# Side-chain replacements in a minibinder against a DUF1836 protein

The target is a DUF1836 domain-containing protein from Erysipelothrix sp.: MKDYEEWVKRLMNFRLPRFDELPEIALYLDQVIEYVNEVLADLHQDKREVITRSMVNNYVKHKIMPAPHKKRYTNEHIAYIIVISTFKSIMSLNNIDVGIQSVLSGMEPKLGYDVFVEYVESSIRGTIARILREEDSKWEPAHDGMVLLPLKIASLTFAGKTLIDNFFDTKEEKI

The starting 65-residue minibinder is: SEMSEEEKEVVAEFLKKIEEAFEKKDKKKLNKLVFQINKNKKLSLKTKEKLADLAGELAEIIYFQ

Modelled complex:
């Protein structure tokens, strides 16, 4: 109970790296996995690993992300991995791919990734503020419009799922 | 193309640490060194990439043993 409440308060300040904060050097797969799992660690009370080698290989095999070059993953590859790994718990990989392509039809990959980060961060903060009956900061992503509606909805769904999963995933005191 | 004396010292320090980590088969240390290289403010991007490529290749060798 108190561990969950403390975790929820920490999650209020959850941040994802912006594109320019991603490693500027290309990484090998084990390094990518270590980086992304660290970036996503606070989404789980037990700080479990979110992604594995087989998951990333699967994203490449199904052409949801570009293949690495000479076993090296650039910041663009890392951005794909973060987006896919964030949303795979709430939607199919095919729908994630469609969503990515829709966003990229209207904006550059760097901007599209930063917009994704803004929606995830704001959705988590806003959902927690509502649950705790606190004022949201009213910070909203700068970009909006109907092309981004699926991203907005997915981000809200992700926030809710993250909160409820962690309520039941811990060593529960109730039932 | 020309490295400063300061950059040369940083490169030598990383190369020594990479060699030591590889000799101990310490893949986790090699990965940590890559992230330290990435954050280093005295290294040019080109130099960072060369050091990270070396550390990454050596970590892959350990992984497949």

The site on the target comprises a loop from Pro23 to Tyr28, helical residues Asp30, Gln31, Glu34, Tyr35, Glu38 and Arg53, and Glu49 and Arg72 in other loops. The binder faces it with helices 2 and 3. All structures and binding effects here are computed, not measured. Each mutant is compared with the parent sequence, the best design up to that point.

## The target's loop and neighboring helix

Ala52→Arg lengthens a helix 3 residue that only grazes target Ile25. The replacement is predicted to weaken binding. Arg52 rests against target Ile25 and Ala26 and forms backbone hydrogen bonds with Ala26 and Gln31. However, it approaches the positive target Arg72, and binder Glu60 loses its salt bridge to target Arg53, costs that may outweigh the gains.

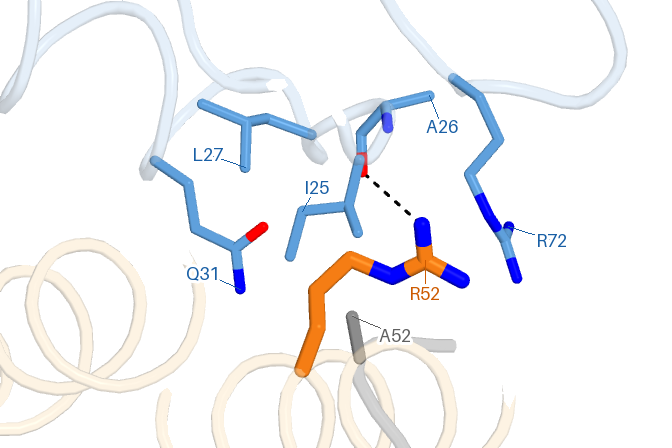
Ala52→Arg near target Ile25, Ala26, Gln31 and Arg72, with the old side chain gray, the new one orange and target residues blue. In every panel, a dashed line is a polar contact in that particular model; some don't hold up in repeat predictions, and the text doesn't count them.

Phe35→Tyr adds a hydroxyl to a helix 2 ring that lies against target Gln31, Glu34 and Tyr35. This mutant comes out behind in the prediction and cannot be placed reliably on the target. The ring may have little room for an extra polar group.

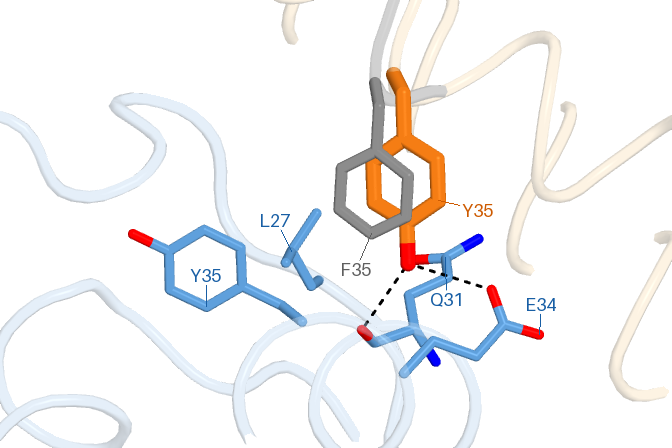
Binder Phe35→Tyr with target Leu27, Gln31, Glu34 and Tyr35.

Asn31→Arg replaces a helix 2 amide that hydrogen-bonds to target Gln31 and Glu34. Predicted binding is much weaker, with no dependable binding geometry. Despite the acidic neighbors, arginine is probably too long for this position.

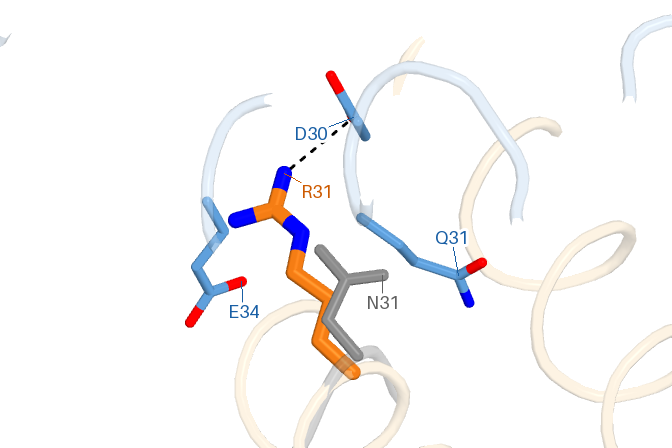
Asn31→Arg with target Asp30, Gln31 and Glu34.

Leu45→Asn, on helix 3, changes a side chain that leans on target Glu24. The result is a predicted loss. Asn45 hardly reaches Glu24, and binder Lys48 loses its salt bridge to that residue, suggesting that leucine helps hold this edge together.

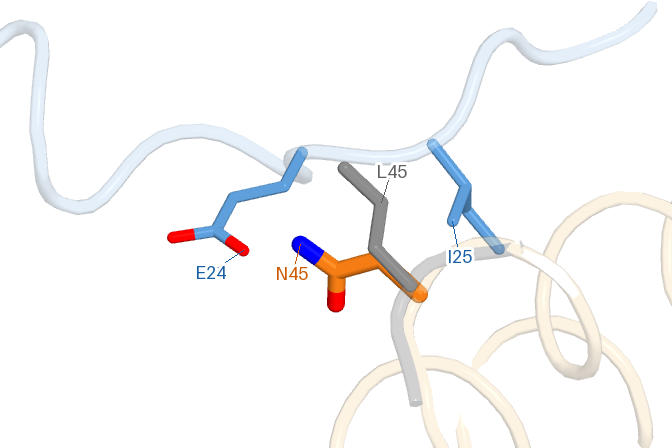
Leu45→Asn beside target Glu24 and Ile25.

## Across helices 2 and 3

In Lys32→Arg/Asn38→Asp/Ala52→Arg/Tyr63→Glu, the original Lys32 has no lasting target contact. Asn38 touches target Pro23 and Ile25 and hydrogen-bonds to the Glu24 backbone, Ala52 grazes Ile25, and Tyr63 lies against target Arg53. The combination is predicted to strengthen binding and becomes the parent sequence.

Arg32 now forms a salt bridge with target Glu34, and Glu63 with target Arg53, which binder Glu60 releases. Asp38 hydrogen-bonds to the backbone of both Glu24 and Ile25, plausibly because a carboxylate accepts backbone NH groups well. Arg52 makes the same backbone bonds as before and, like binder Asp53, meets target Tyr28. Arg52 was disfavored alone, so context appears to matter, but this mutant cannot assign credit to any one replacement.

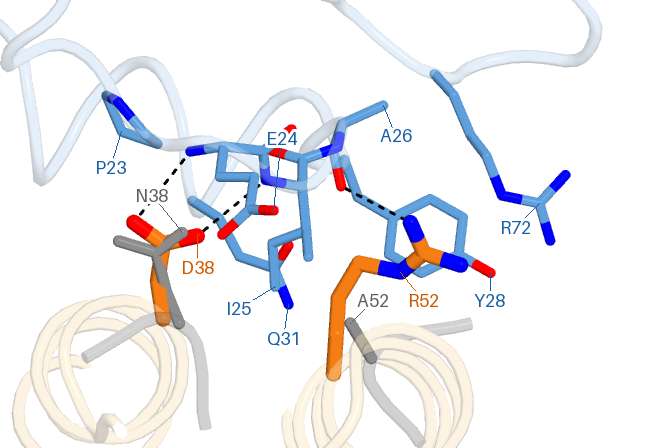
Asn38→Asp and Ala52→Arg with target Pro23 to Ala26, Tyr28, Gln31 and Arg72.

Glu49→Lys/Arg52→Tyr/Asp53→Glu/Glu63→Arg alters helix 3. In the parent, binder Glu49 brushes target Ile25, Arg52 holds the target loop, Asp53 contacts target Tyr28 and Arg72, and Glu63 pairs with target Arg53. The mutant is strongly disfavored by the calculation, and its placement is uncertain. Losing Arg52's hydrogen bonds and turning a positive charge toward Arg53 could both contribute.

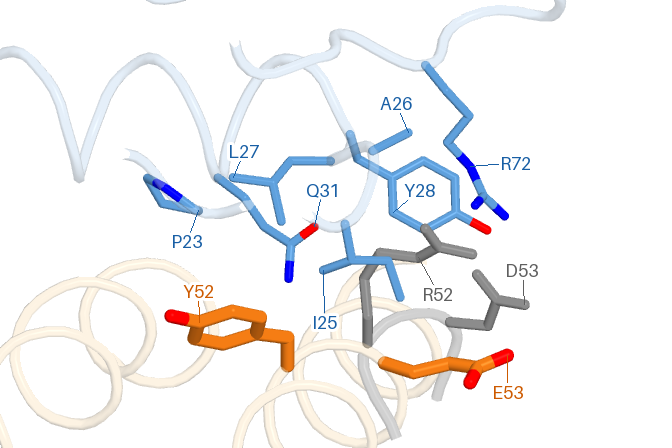
Arg52→Tyr and Asp53→Glu near target Ile25, Ala26, Tyr28 and Arg72.

Asn31→Gln/Asp38→Met/Glu49→Ile/Asp53→Trp changes the binder residues that meet target Gln31 and Glu34, the loop backbone, Ile25, and Tyr28 and Arg72, respectively. A large predicted loss follows, with no well-defined complex. Methionine cannot reproduce Asp38's hydrogen bonds and tryptophan may crowd the loop, though the effects cannot be separated.

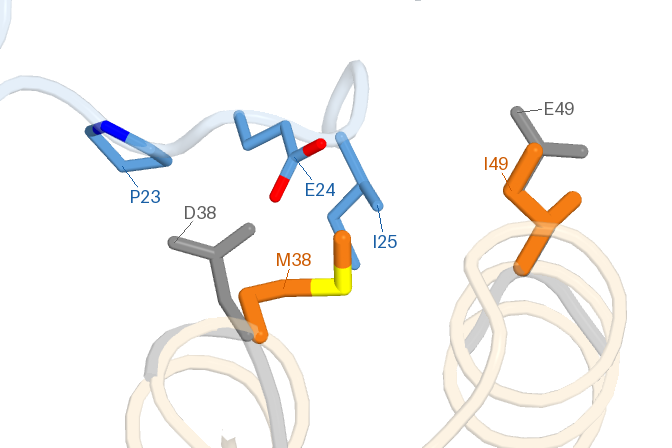
Asp38→Met and Glu49→Ile, overlaid on the parent's pose, with target Pro23, Glu24 and Ile25.

## Around target Glu34 and Gln31

Arg32→His replaces a helix 2 residue that forms a salt bridge with target Glu34. The mutant comes out far behind in the prediction. His32 hydrogen-bonds to target Glu34 and Glu38, but the salt bridge is gone, as is binder Arg52's backbone bond to target Gln31. A short, mostly neutral ring seems a poor substitute for a long cation here.

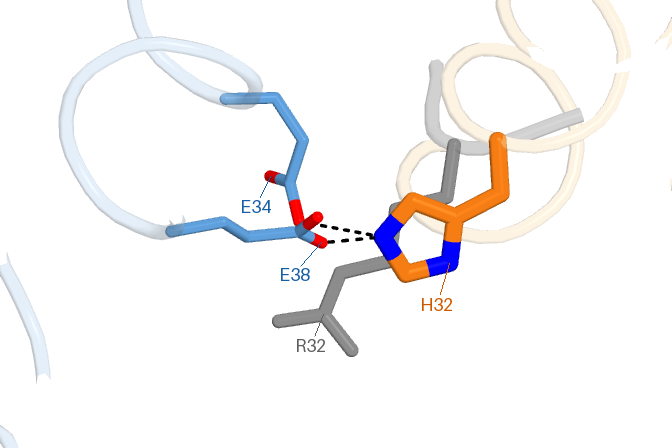
Arg32→His facing target Glu34 and Glu38.

Lys28→His, one helical turn away, changes a residue that touches target Glu34 and forms a salt bridge with target Glu49. Predicted binding is stronger, and His28 is carried forward. It gives up the salt bridge but adds a hydrogen bond to Glu34 while staying against it. A compact, directional donor may suit this spot better than a flexible lysine.

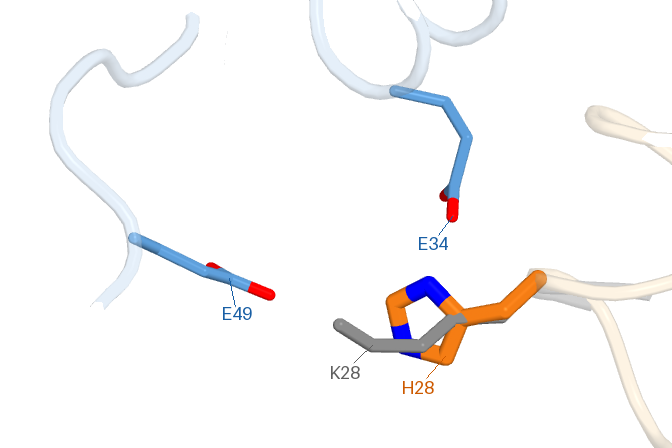
Lys28→His with target Glu34 and Glu49.

His28→Arg/Lys48→Leu/Arg52→His/Glu63→Ser replaces that donor, Lys48 against target Ile25, Arg52 along the target loop, and Glu63 near target Asp30. The set is predicted to weaken binding greatly, and no trustworthy arrangement emerges. Histidine may be too short to make Arg52's backbone bonds, but any of the replacements could be responsible.

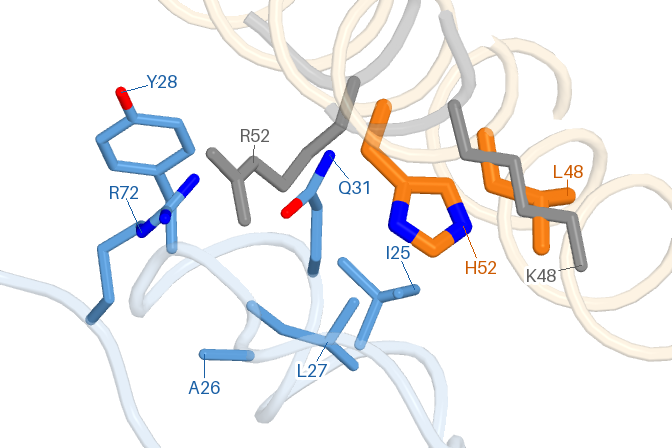
Arg52→His and Lys48→Leu near target Ile25, Ala26, Tyr28 and Gln31.

Val34→Leu enlarges a helix 2 side chain that sits against target Gln31. The calculation strongly disfavors it and leaves the binder's position unresolved. Both residues are hydrophobic, so the likely problem is shape, with too little room for leucine.

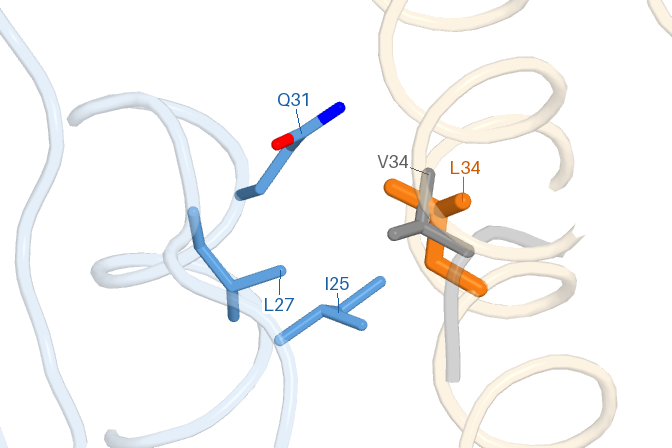
Val34→Leu with target Ile25, Leu27 and Gln31.

His28→Leu puts a nonpolar side chain where histidine hydrogen-bonds to target Glu34. This brings a large predicted loss. Leu28 still touches Glu34 but cannot bond to it, and binder Arg52 loses contact with target Tyr28. Salt bridges gained elsewhere, to target Asp30 and Arg72, do not compensate. Position 28 appears to need a hydrogen bond as well as contact.

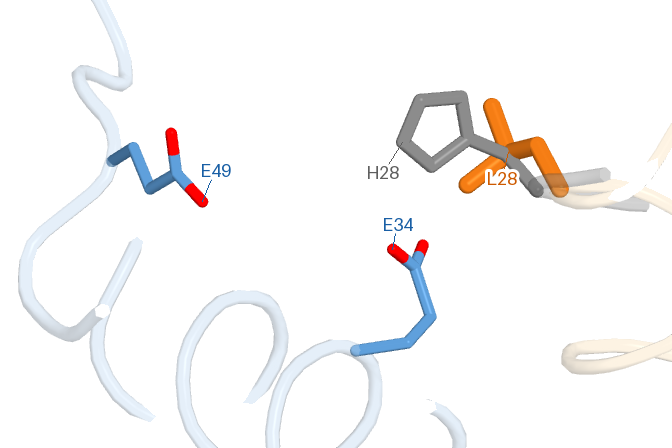
His28→Leu with target Glu34 and Glu49.

## The target loop and Arg53

Asp38→Ser/Leu45→Gln/Arg52→Ser/Asp53→Asn changes the binder's loop-facing side. Asp38 and Arg52 bond to the target backbone, Leu45 skims target Ile25, and Asp53 hydrogen-bonds to target Tyr28. Predicted binding is far weaker, without a reliable model of the complex. The new residues are all polar, but the serines probably lack the charge or reach to hold the loop.

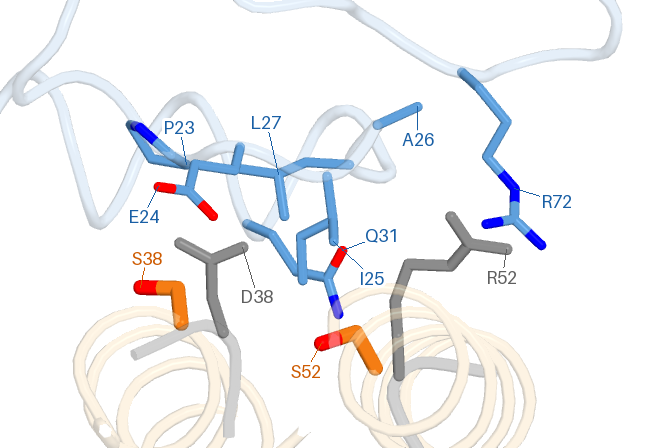
Arg52→Ser and Asp38→Ser with target Pro23 to Leu27, Gln31 and Arg72.

Glu63→Tyr restores the starting residue near the end of helix 3. In the current parent, Glu63 lies near the negative target Asp30, and its earlier salt bridge to target Arg53 is not seen. The reversion comes out well behind in the prediction, although Tyr63 settles against Arg53 again. This supports a contribution from Glu63, perhaps through attraction to Arg53, but the contacts do not explain the size of the loss.

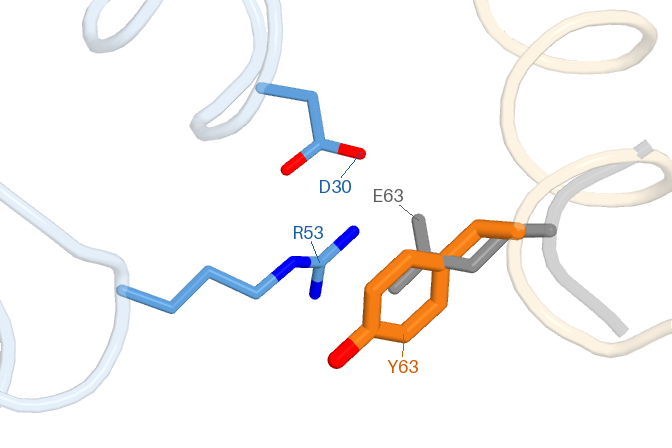
Glu63→Tyr with target Asp30 and Arg53.

Glu63→Lys reverses the charge beside target Asp30. It is predicted to weaken binding, though less than tyrosine does. Lys63 forms a salt bridge with Asp30 but approaches target Arg53, while binder Glu60 ends up near Asp30. The new attraction may be outweighed by these repulsions.

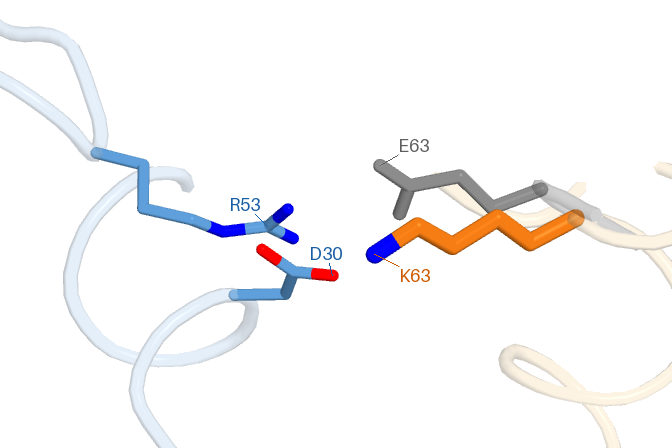
Glu63→Lys with target Asp30 and Arg53.

## The helix 2 face

In Asn31→Gln/Arg32→Tyr/Phe35→Met/Leu45→Ala, the original Asn31 touches target Gln31 and Glu34, and Arg32 now forms salt bridges with target Glu34 and Glu38. Phe35 lies against target Gln31, Glu34 and Tyr35, and Leu45 skims Ile25. The mutant is heavily disfavored by the calculation and has no settled placement. Removing Arg32's charge is a plausible cause, though it is not isolated here.

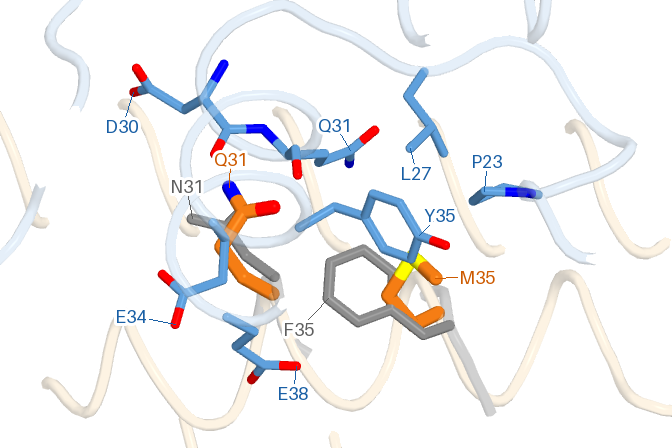
Phe35→Met and Asn31→Gln, overlaid on the parent's pose, near target Asp30, Gln31, Glu34 and Tyr35.

Arg32→Glu reverses the charge that pairs with target Glu34 and Glu38. The predicted loss is large. Glu32 keeps no persistent target contact, and binder Phe35 loses touch with target Gln31. Together with the histidine mutant, this suggests that the acidic patch calls for a positive partner.

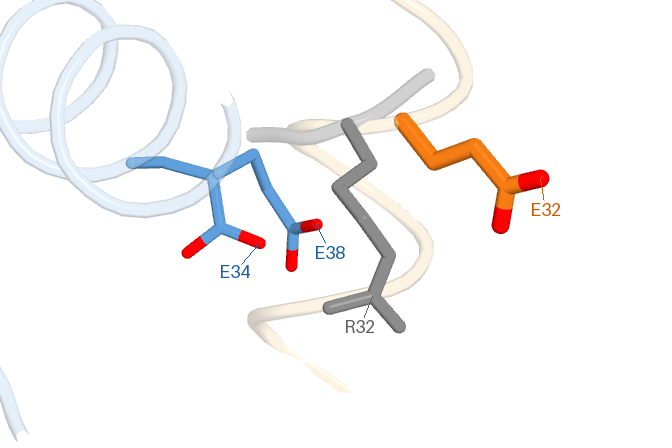
Arg32→Glu with target Glu34 and Glu38.

Phe35→Leu puts a smaller aliphatic side chain in place of the ring against target Gln31, Glu34 and Tyr35. The result is a predicted gain, and Leu35 is kept. It retains the Glu34 and Tyr35 contacts and gives up Gln31, while binder Asn31 gains contact with target Asp30. Since the larger tyrosine was disfavored earlier, less bulk may let the helices fit together more comfortably.

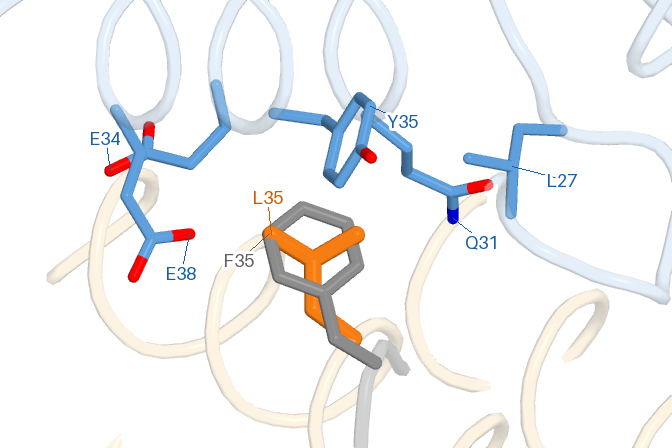
Phe35→Leu with target Leu27, Gln31, Glu34, Tyr35 and Glu38.

## The interface as a whole

The best design carries Lys28→His/Lys32→Arg/Phe35→Leu/Asn38→Asp/Ala52→Arg/Tyr63→Glu. Its predicted binding is much stronger than that of the starting design, and its interface is modelled with confidence.

Its sequence is: SEMSEEEKEVVAEFLKKIEEAFEKKDKHKLNRLVLQIDKNKKLSLKTKEKLRDLAGELAEIIEFQ

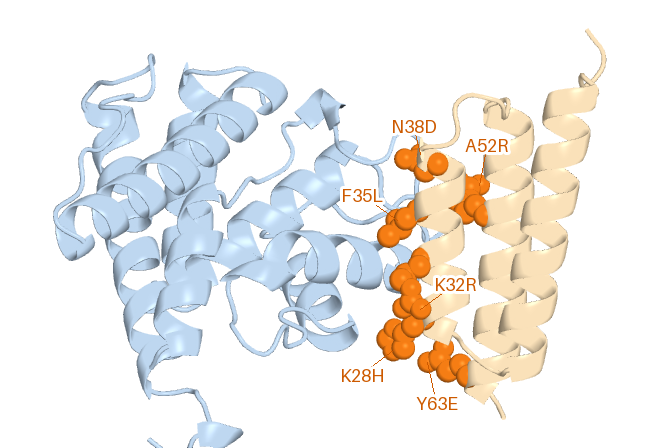
The final complex, with the target pale blue, the binder pale orange and side chains that differ from the start as orange spheres.

At target Glu34, the predictions favor a compact hydrogen-bond donor at binder position 28 and a long cation at 32, here histidine and arginine. Against the rest of that target helix, they favor modest side chains: Asn31 at target Asp30 and Gln31, Val34 at Gln31, and Leu35 at Glu34 and Tyr35.

Along the target loop, the favored design bonds to the backbone through Asp38 and Arg52, covers Ile25 with help from Lys48, and hydrogen-bonds to Tyr28 through Asp53. Evidence for these residues is less direct: Asp38 and Arg52 succeed only within a combination, and Lys48 and Asp53 are never varied alone. Near target Arg53, the calculation prefers glutamate at binder position 63, which forms a salt bridge in the final model despite nearby Asp30.

The predictions argue against extra bulk at binder positions 31, 34 and 35, a nonpolar residue at 28, loss of positive charge at 32, asparagine at 45, and tyrosine or lysine at 63.